# Nanobody edits against the UPF0237 protein DDW16_04025

The target was the UPF0237 protein DDW16_04025 from Bacillota.

Target sequence: MNVKAIVSVIGKDNVGIIAKVSAYLSEIGGNIEDISQTLMQGYFVMIALVDFNKAEVHFAEIEKHFEEMGKKLGLSIRLQREEIFNAMHRI

Starting nanobody (numbered sequentially, not by an antibody scheme): QVQLVESGGGLVQPRGSLRLSCAASGFTSSILLMSWYRQAPGKEREMVSTINIKSGNTNYSDSVKGRFTISRDNAKNTVYLHMNSLKPEDTAVYYCNAITKKGVPWGQGTQVTVSS

All structures and binding effects were computed, not measured, and may be mistaken.

Step 1. With asparagine 57 changed to glutamate (CDR2) and isoleucine 99 to valine (CDR3), predicted affinity increased. Asn57 had made no steady contact, whereas Glu57 grazed the target strand at Ser36, Gln37 and Thr38. Ile99 had packed against Ile18 of the target helix, and the shorter valine rested on Ser22 instead. Either edit could have supplied the gain, and the pair became the working design.

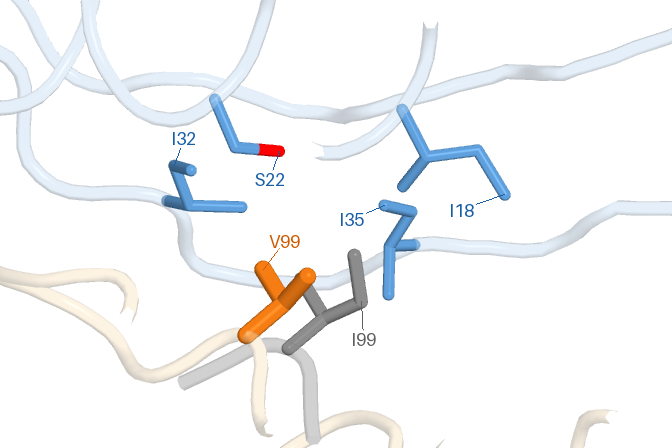
Isoleucine 99 to valine near target Ile18, Ser22, Ile32 and Ile35, with the old side chain gray, the new one orange and target residues blue. These views use one predicted model apiece and draw its polar contacts as dashes; some don't hold up in repeat predictions, and the text doesn't count them.

Step 2. Carrying leucine 32 to lysine (CDR1) and valine 99 to tyrosine, the binder formed a weaker predicted interaction than the working design. Leu32 had packed on target Ile32, Glu33 and Ile35, and Val99 on Ser22, but the variant could not be placed reliably. A charge beside the isoleucines or a bulky ring against the helix may have been responsible. Both edits were dropped.

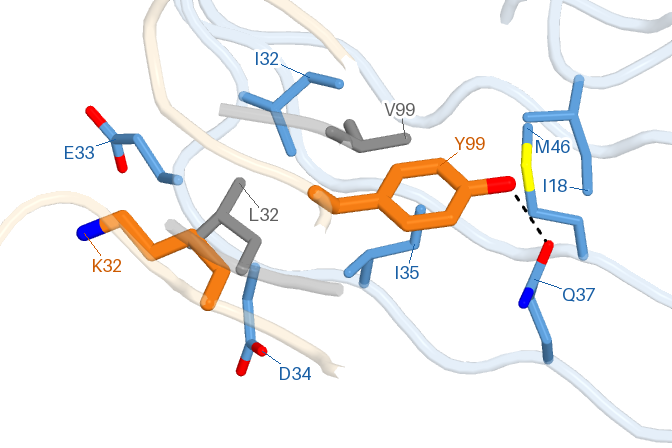
Valine 99 to tyrosine and leucine 32 to lysine, with target residues including Ile18, Ile32, Glu33 and Ile35.

Step 3. Changing lysine 102 to serine in CDR3 left predicted affinity about the same. The lysine's packing on target Asn31 disappeared, and framework Met47 gained contact with target Leu39. The backbone hydrogen bond to target Ser26 survived, suggesting that the main chain mattered more here than the side chain. Lys102 was retained.

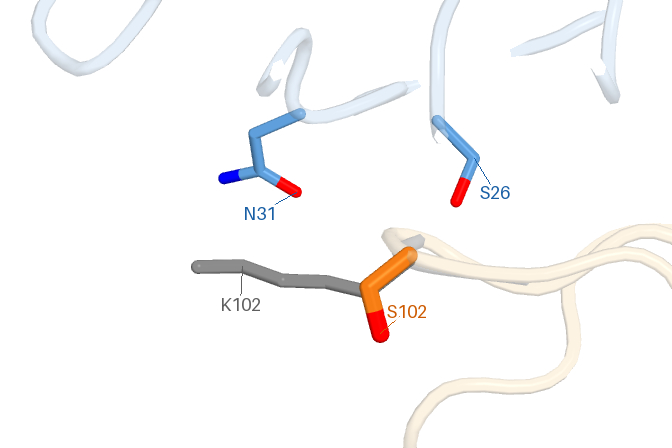
Lysine 102 to serine beside target Ser26 and Asn31.

Step 4. Leucine 33 to tyrosine (CDR1) with threonine 50 to tyrosine (CDR2) seemed to hurt modelled binding. Leu33 had packed on target Ile35 and Gln37, while Thr50 had both touched and hydrogen-bonded to Gln37. No dependable binding mode emerged, possibly because the rings crowded the same stretch of strand. The pair was discarded.

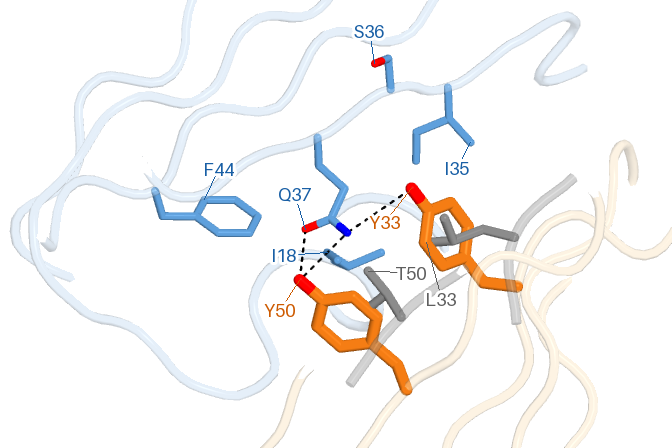
Leucine 33 and threonine 50 to tyrosine near target Ile18, Ile35, Ser36 and Gln37.

Step 5. The form with threonine 100 to phenylalanine and glycine 103 to serine, both in CDR3, was predicted to grip the target about as tightly. Phe100, like the threonine, only brushed target Ile32, and Ser103 kept just a light touch on Ser26, where the glycine backbone had made a hydrogen bond. Binder Lys101 gained packing on Asn31 while Val104 lost Ala19, so the changes may have offset one another. The working design stood.

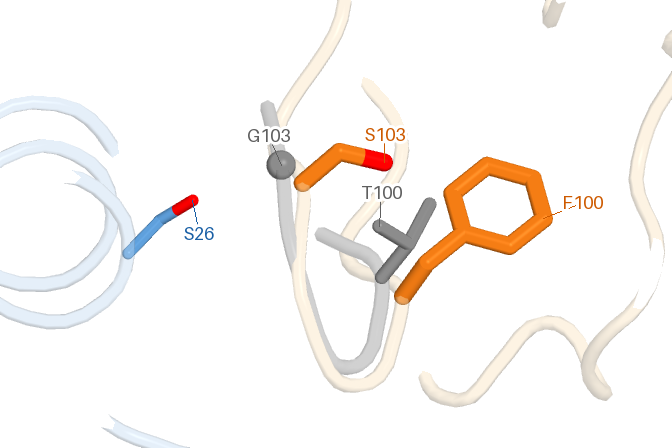
Glycine 103 to serine and threonine 100 to phenylalanine, with target Ser26.

Step 6. With leucine 32 to phenylalanine and lysine 102 to methionine in place, the binder roughly matched the working design in predicted binding. Phe32 kept the leucine's contacts and added target Asp34, while Met102 held the backbone bond to Ser26 but lost Asn31. Binder Glu57 and Asn59 rearranged their hydrogen bonds to Gln37 and Thr38, and Val104 left Ala19. The broader ring brought no evident benefit, and neither edit was kept.

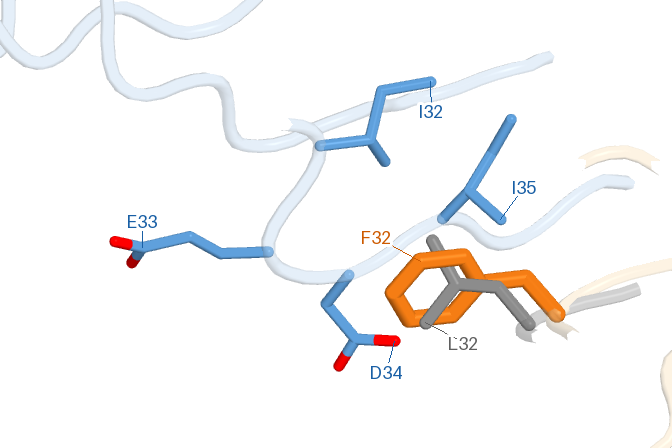
Leucine 32 to phenylalanine along target Ile32, Glu33, Asp34 and Ile35.

Step 7. On changing threonine 50 to valine, expected affinity rose. Valine, similar in shape but lacking the hydroxyl, gave up the hydrogen bond to target Gln37, still packed on that residue and also reached Ile18. Binder Glu57 and Asn59 rearranged their hydrogen bonds much as in step 6, where no gain followed, so the new hydrophobic contact was the likelier cause. Val50 entered the working design.

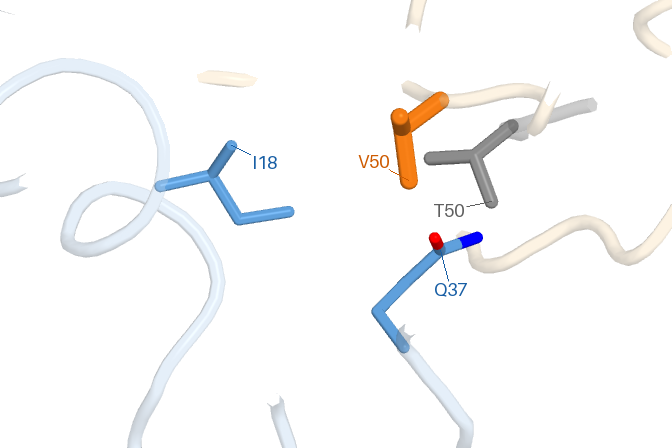
Threonine 50 to valine with target Ile18 and Gln37.

Step 8. Carrying asparagine 52 to histidine in CDR2, the binder formed a much weaker predicted interaction. Asn52 had hydrogen-bonded to the backbone of target Ile35 and to Gln37, and the variant had no trustworthy placement. The larger, rigid ring probably could not reproduce the small amide's geometry at the strand edge. Asn52 stayed.

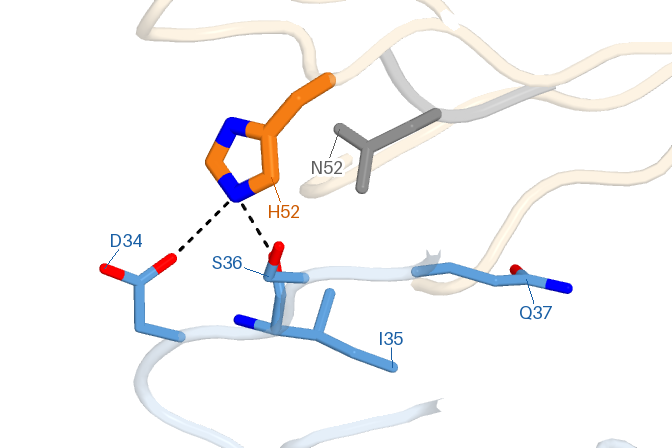
Asparagine 52 to histidine beside target Asp34, Ile35, Ser36 and Gln37.

Step 9. Introducing lysine 101 to arginine and glycine 103 to serine into CDR3 raised predicted affinity. Arg101 preserved the main-chain hydrogen bond with target Ile32, and Ser103 skimmed Ser26 as the glycine had by this stage. The only new contact was binder Val104 on Ala23, so the contacts explained little and neither edit could be credited alone. Both were carried forward.

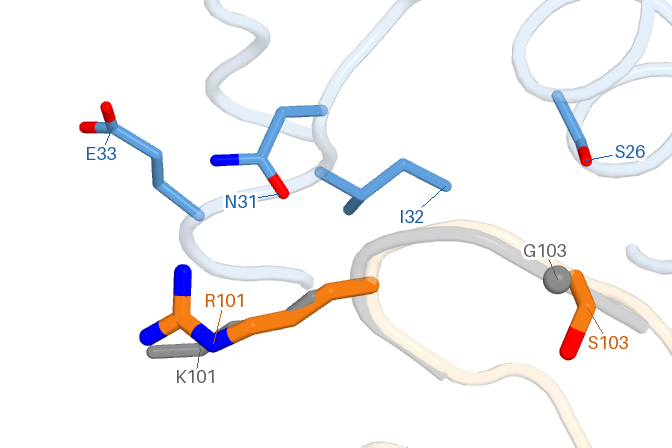
Lysine 101 to arginine and glycine 103 to serine near target Ser26, Asn31, Ile32 and Glu33.

Step 10. Leucine 32 to tyrosine with leucine 33 to methionine appeared to harm modelled binding severely. Both leucines had packed on target Ile35, with Leu32 also covering Ile32, and the variant's position was uncertain. Since phenylalanine had been tolerated at 32, the tyrosine hydroxyl or the more flexible methionine was a likelier cause than the ring itself. The leucines were retained.

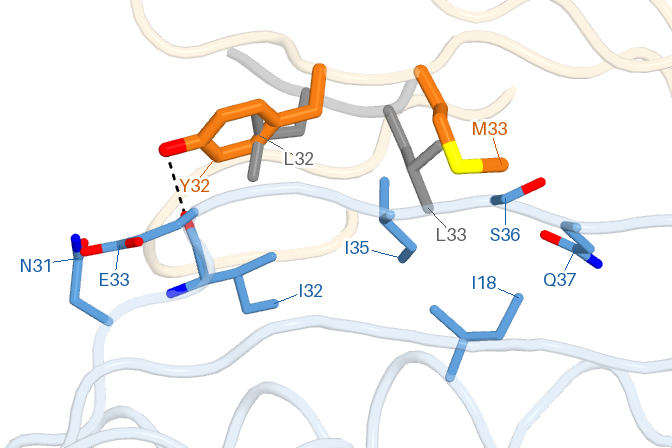
Leucine 32 to tyrosine and leucine 33 to methionine, with target residues including Ile32, Glu33, Ile35 and Gln37.

Step 11. The form with leucine 33 to isoleucine and arginine 101 to threonine was predicted to hold the target less tightly. Ile33 still packed on target Ile35, and Thr101 still paired with the Ile32 backbone, so the contacts did not account for the decline. Neither edit was adopted.

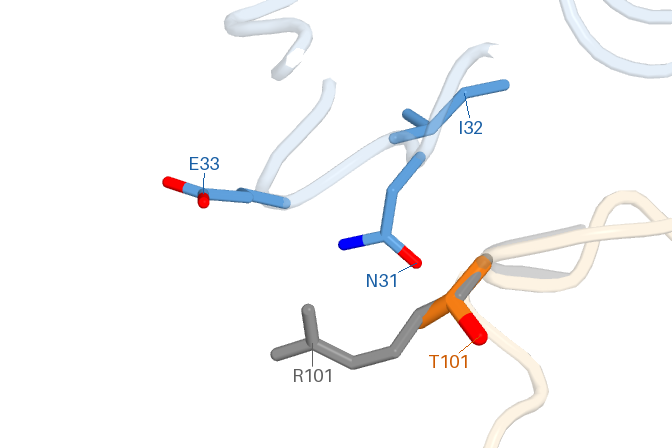
Arginine 101 to threonine beside target Asn31, Ile32 and Glu33.

Step 12. With lysine 102 to threonine in place, the binder was about level with the working design in predicted binding. As with serine and methionine, the backbone bond to target Ser26 persisted and the packing on Asn31 was lost, which suggested that this packing contributed little. The working design was unchanged.

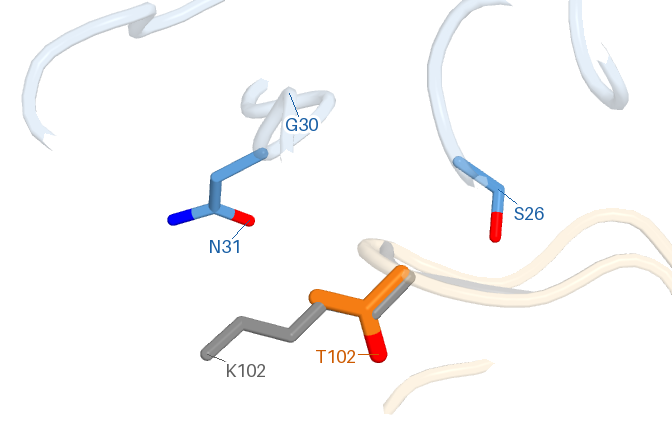
Lysine 102 to threonine near target Ser26, Gly30 and Asn31.

Step 13. When threonine 100 was changed to tyrosine, expected affinity fell sharply. Thr100 had only grazed target Ile32, and Tyr100 made no lasting contact. Binder Leu32 gained Asp34, but Val104 lost Ala19, Ser22 and Ala23, suggesting that CDR3 had shifted away from the helix. Phenylalanine had been tolerated in step 5, so the hydroxyl or the intervening edits may have mattered more than bulk. Thr100 stayed.

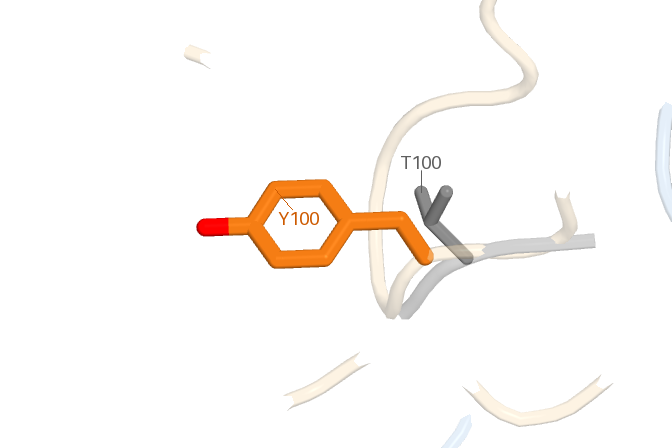
Threonine 100 to tyrosine, with no target residue close enough to be drawn.

Step 14. Carrying arginine 101 to leucine and serine 103 to asparagine, the binder formed a far weaker predicted interaction. Arg101 had bonded to the target Ile32 backbone and Ser103 had lain lightly against Ser26, but no reliable complex was obtained for the variant. Losing the positive charge or enlarging residue 103 could have unsettled the loop. Both edits were set aside.

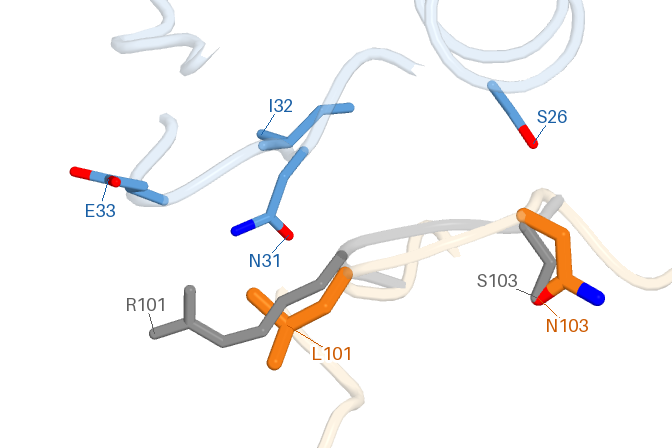
Arginine 101 to leucine and serine 103 to asparagine, laid onto the earlier design's pose near target Ser26, Asn31, Ile32 and Glu33.

Step 15. Introducing leucine 33 to isoleucine and lysine 102 to threonine roughly maintained predicted affinity. Both positions kept their contacts with target Ile35, Ser26 and Asn31. Binder Met47 gained Val15 and Gly16, and Asn52 bonded to Gln37, while Val50, Asn59 and Trp106 each lost some packing. The apparent tolerance of Ile33 pointed to Thr101 as the main liability in step 11. The pair was not carried forward.

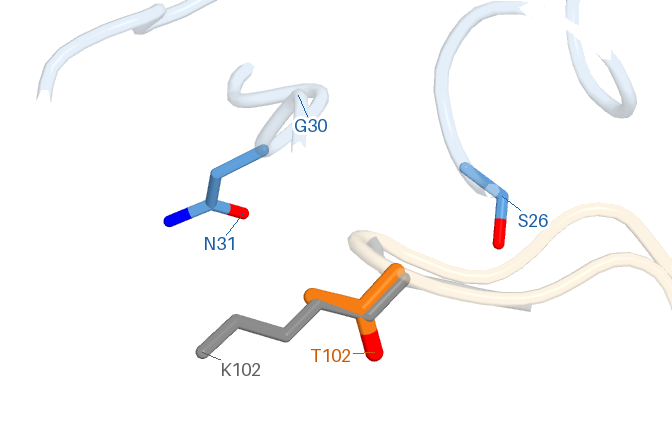
Lysine 102 to threonine with target Ser26, Gly30 and Asn31.

Step 16. Leucine 32 to valine with threonine 100 to aspartate seemed to damage modelled binding heavily. Leu32 had covered target Ile32 and Ile35, with Thr100 just reaching Ile32, and the variant could not be positioned with confidence. Valine may have been too short, or the aspartate's charge unwelcome near the hydrophobic patch. The pair was dropped.

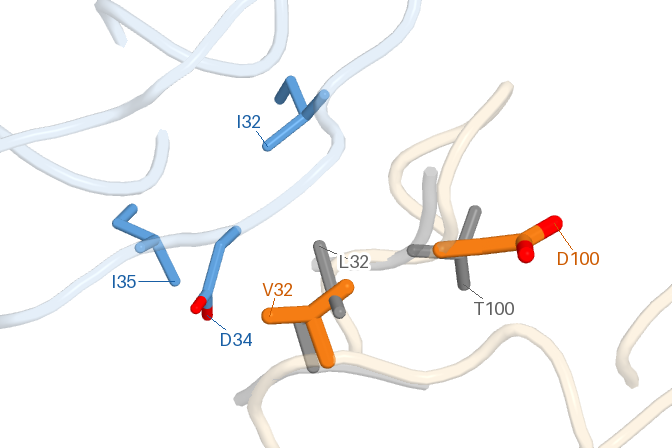
Leucine 32 to valine and threonine 100 to aspartate near target Ile32, Asp34 and Ile35.

Step 17. The arginine 101 to valine form was predicted to grip the target much less tightly. Val101 kept the backbone bond with target Ile32 and added packing on Asn31, while binder Val104 lost Ala23. The backbone bond alone was therefore apparently insufficient. A long, positive side chain may have complemented nearby target Glu33, although no salt bridge was seen. Arg101 was retained.

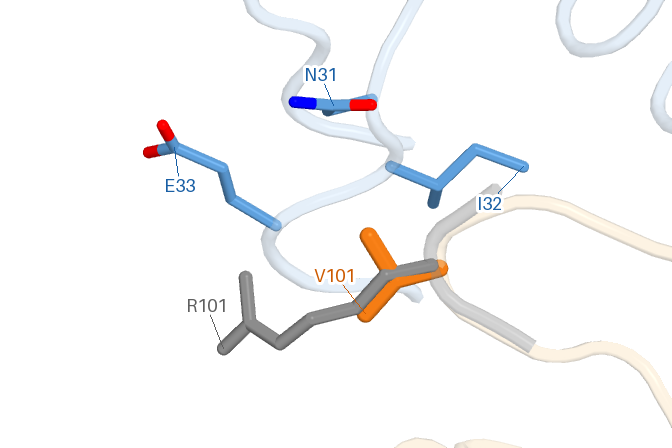
Arginine 101 to valine beside target Asn31, Ile32 and Glu33.

Step 18. With leucine 33 to glutamate and arginine 101 to isoleucine in place, the binder fell far below the working design in predicted binding. The original residues had packed on target Ile35 and bonded to Ile32, respectively, and the variant lacked a credible binding mode. A carboxylate against Ile35 and another uncharged residue at 101 were both plausible causes. Neither edit was kept.

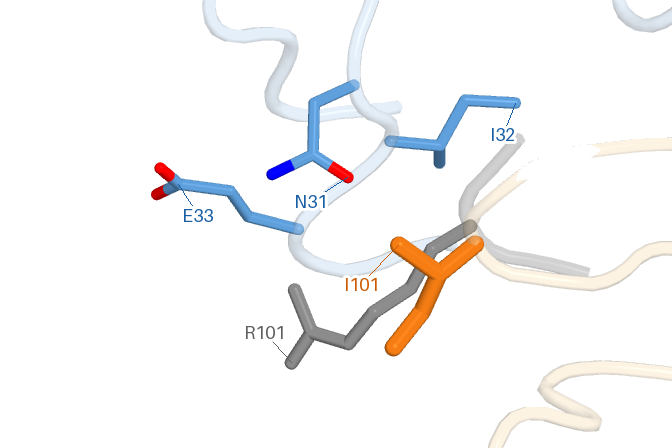
Arginine 101 to isoleucine, laid onto the earlier design's pose near target Asn31, Ile32 and Glu33.

Step 19. After leucine 33 was changed to valine and asparagine 59 to alanine (CDR2), expected affinity dropped steeply. Val33 still touched target Ile35. Ala59 lost the asparagine's hydrogen bond to Gln37 and its packing on Thr38, resting on Leu39 instead. The missing amide was a likely cause, though the smaller residue at 33 may have contributed. Both edits were discarded.

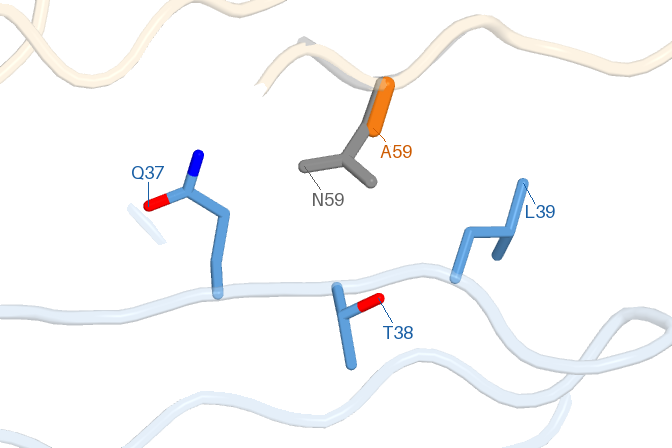
Asparagine 59 to alanine beside target Gln37, Thr38 and Leu39.

The best design was the one reached at step 9, carrying Val50, Glu57, Val99, Arg101 and Ser103. It was predicted to bind far better than the starting nanobody, with moderate confidence in the modelled interface.

Final sequence: QVQLVESGGGLVQPRGSLRLSCAASGFTSSILLMSWYRQAPGKEREMVSVINIKSGETNYSDSVKGRFTISRDNAKNTVYLHMNSLKPEDTAVYYCNAVTRKSVPWGQGTQVTVSS

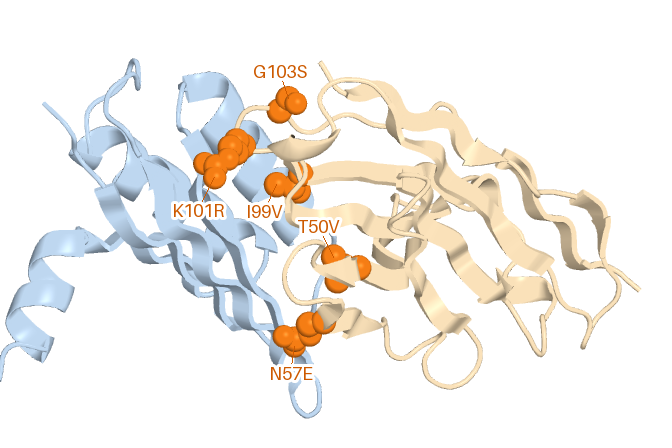
The whole final complex, with the target pale blue, the binder pale orange and side chains that differ from the start as orange spheres.

The predictions favored a binder that engaged both the target's strand and its adjacent helix. Along the strand, they favored leucines at binder positions 32 and 33 over target Ile32 and Ile35, with phenylalanine tolerated at 32 and isoleucine at 33. Polar side chains supplied the hydrogen bonds: Asn52 to the Ile35 backbone, Asn59 to Gln37 and Glu57 to Thr38. Against the helix, compact hydrophobic residues were favored, with Val50 on Ile18, Val99 on Ser22 and Val104 across Ala19, Ser22 and Ala23. Positions 101 and 102 made backbone bonds to target Ile32 and Ser26, but 101 appeared to need a long, basic side chain, whereas 102 accepted serine, threonine or methionine.

The clearest edits to avoid, each predicted to be costly alone, were histidine at 52, tyrosine at 100 and valine at 101. Charges at 32, 33 or 100, tyrosine at 32, 33, 50 or 99, and alanine at 59 were also disfavored, though only in pairs that left their separate effects uncertain.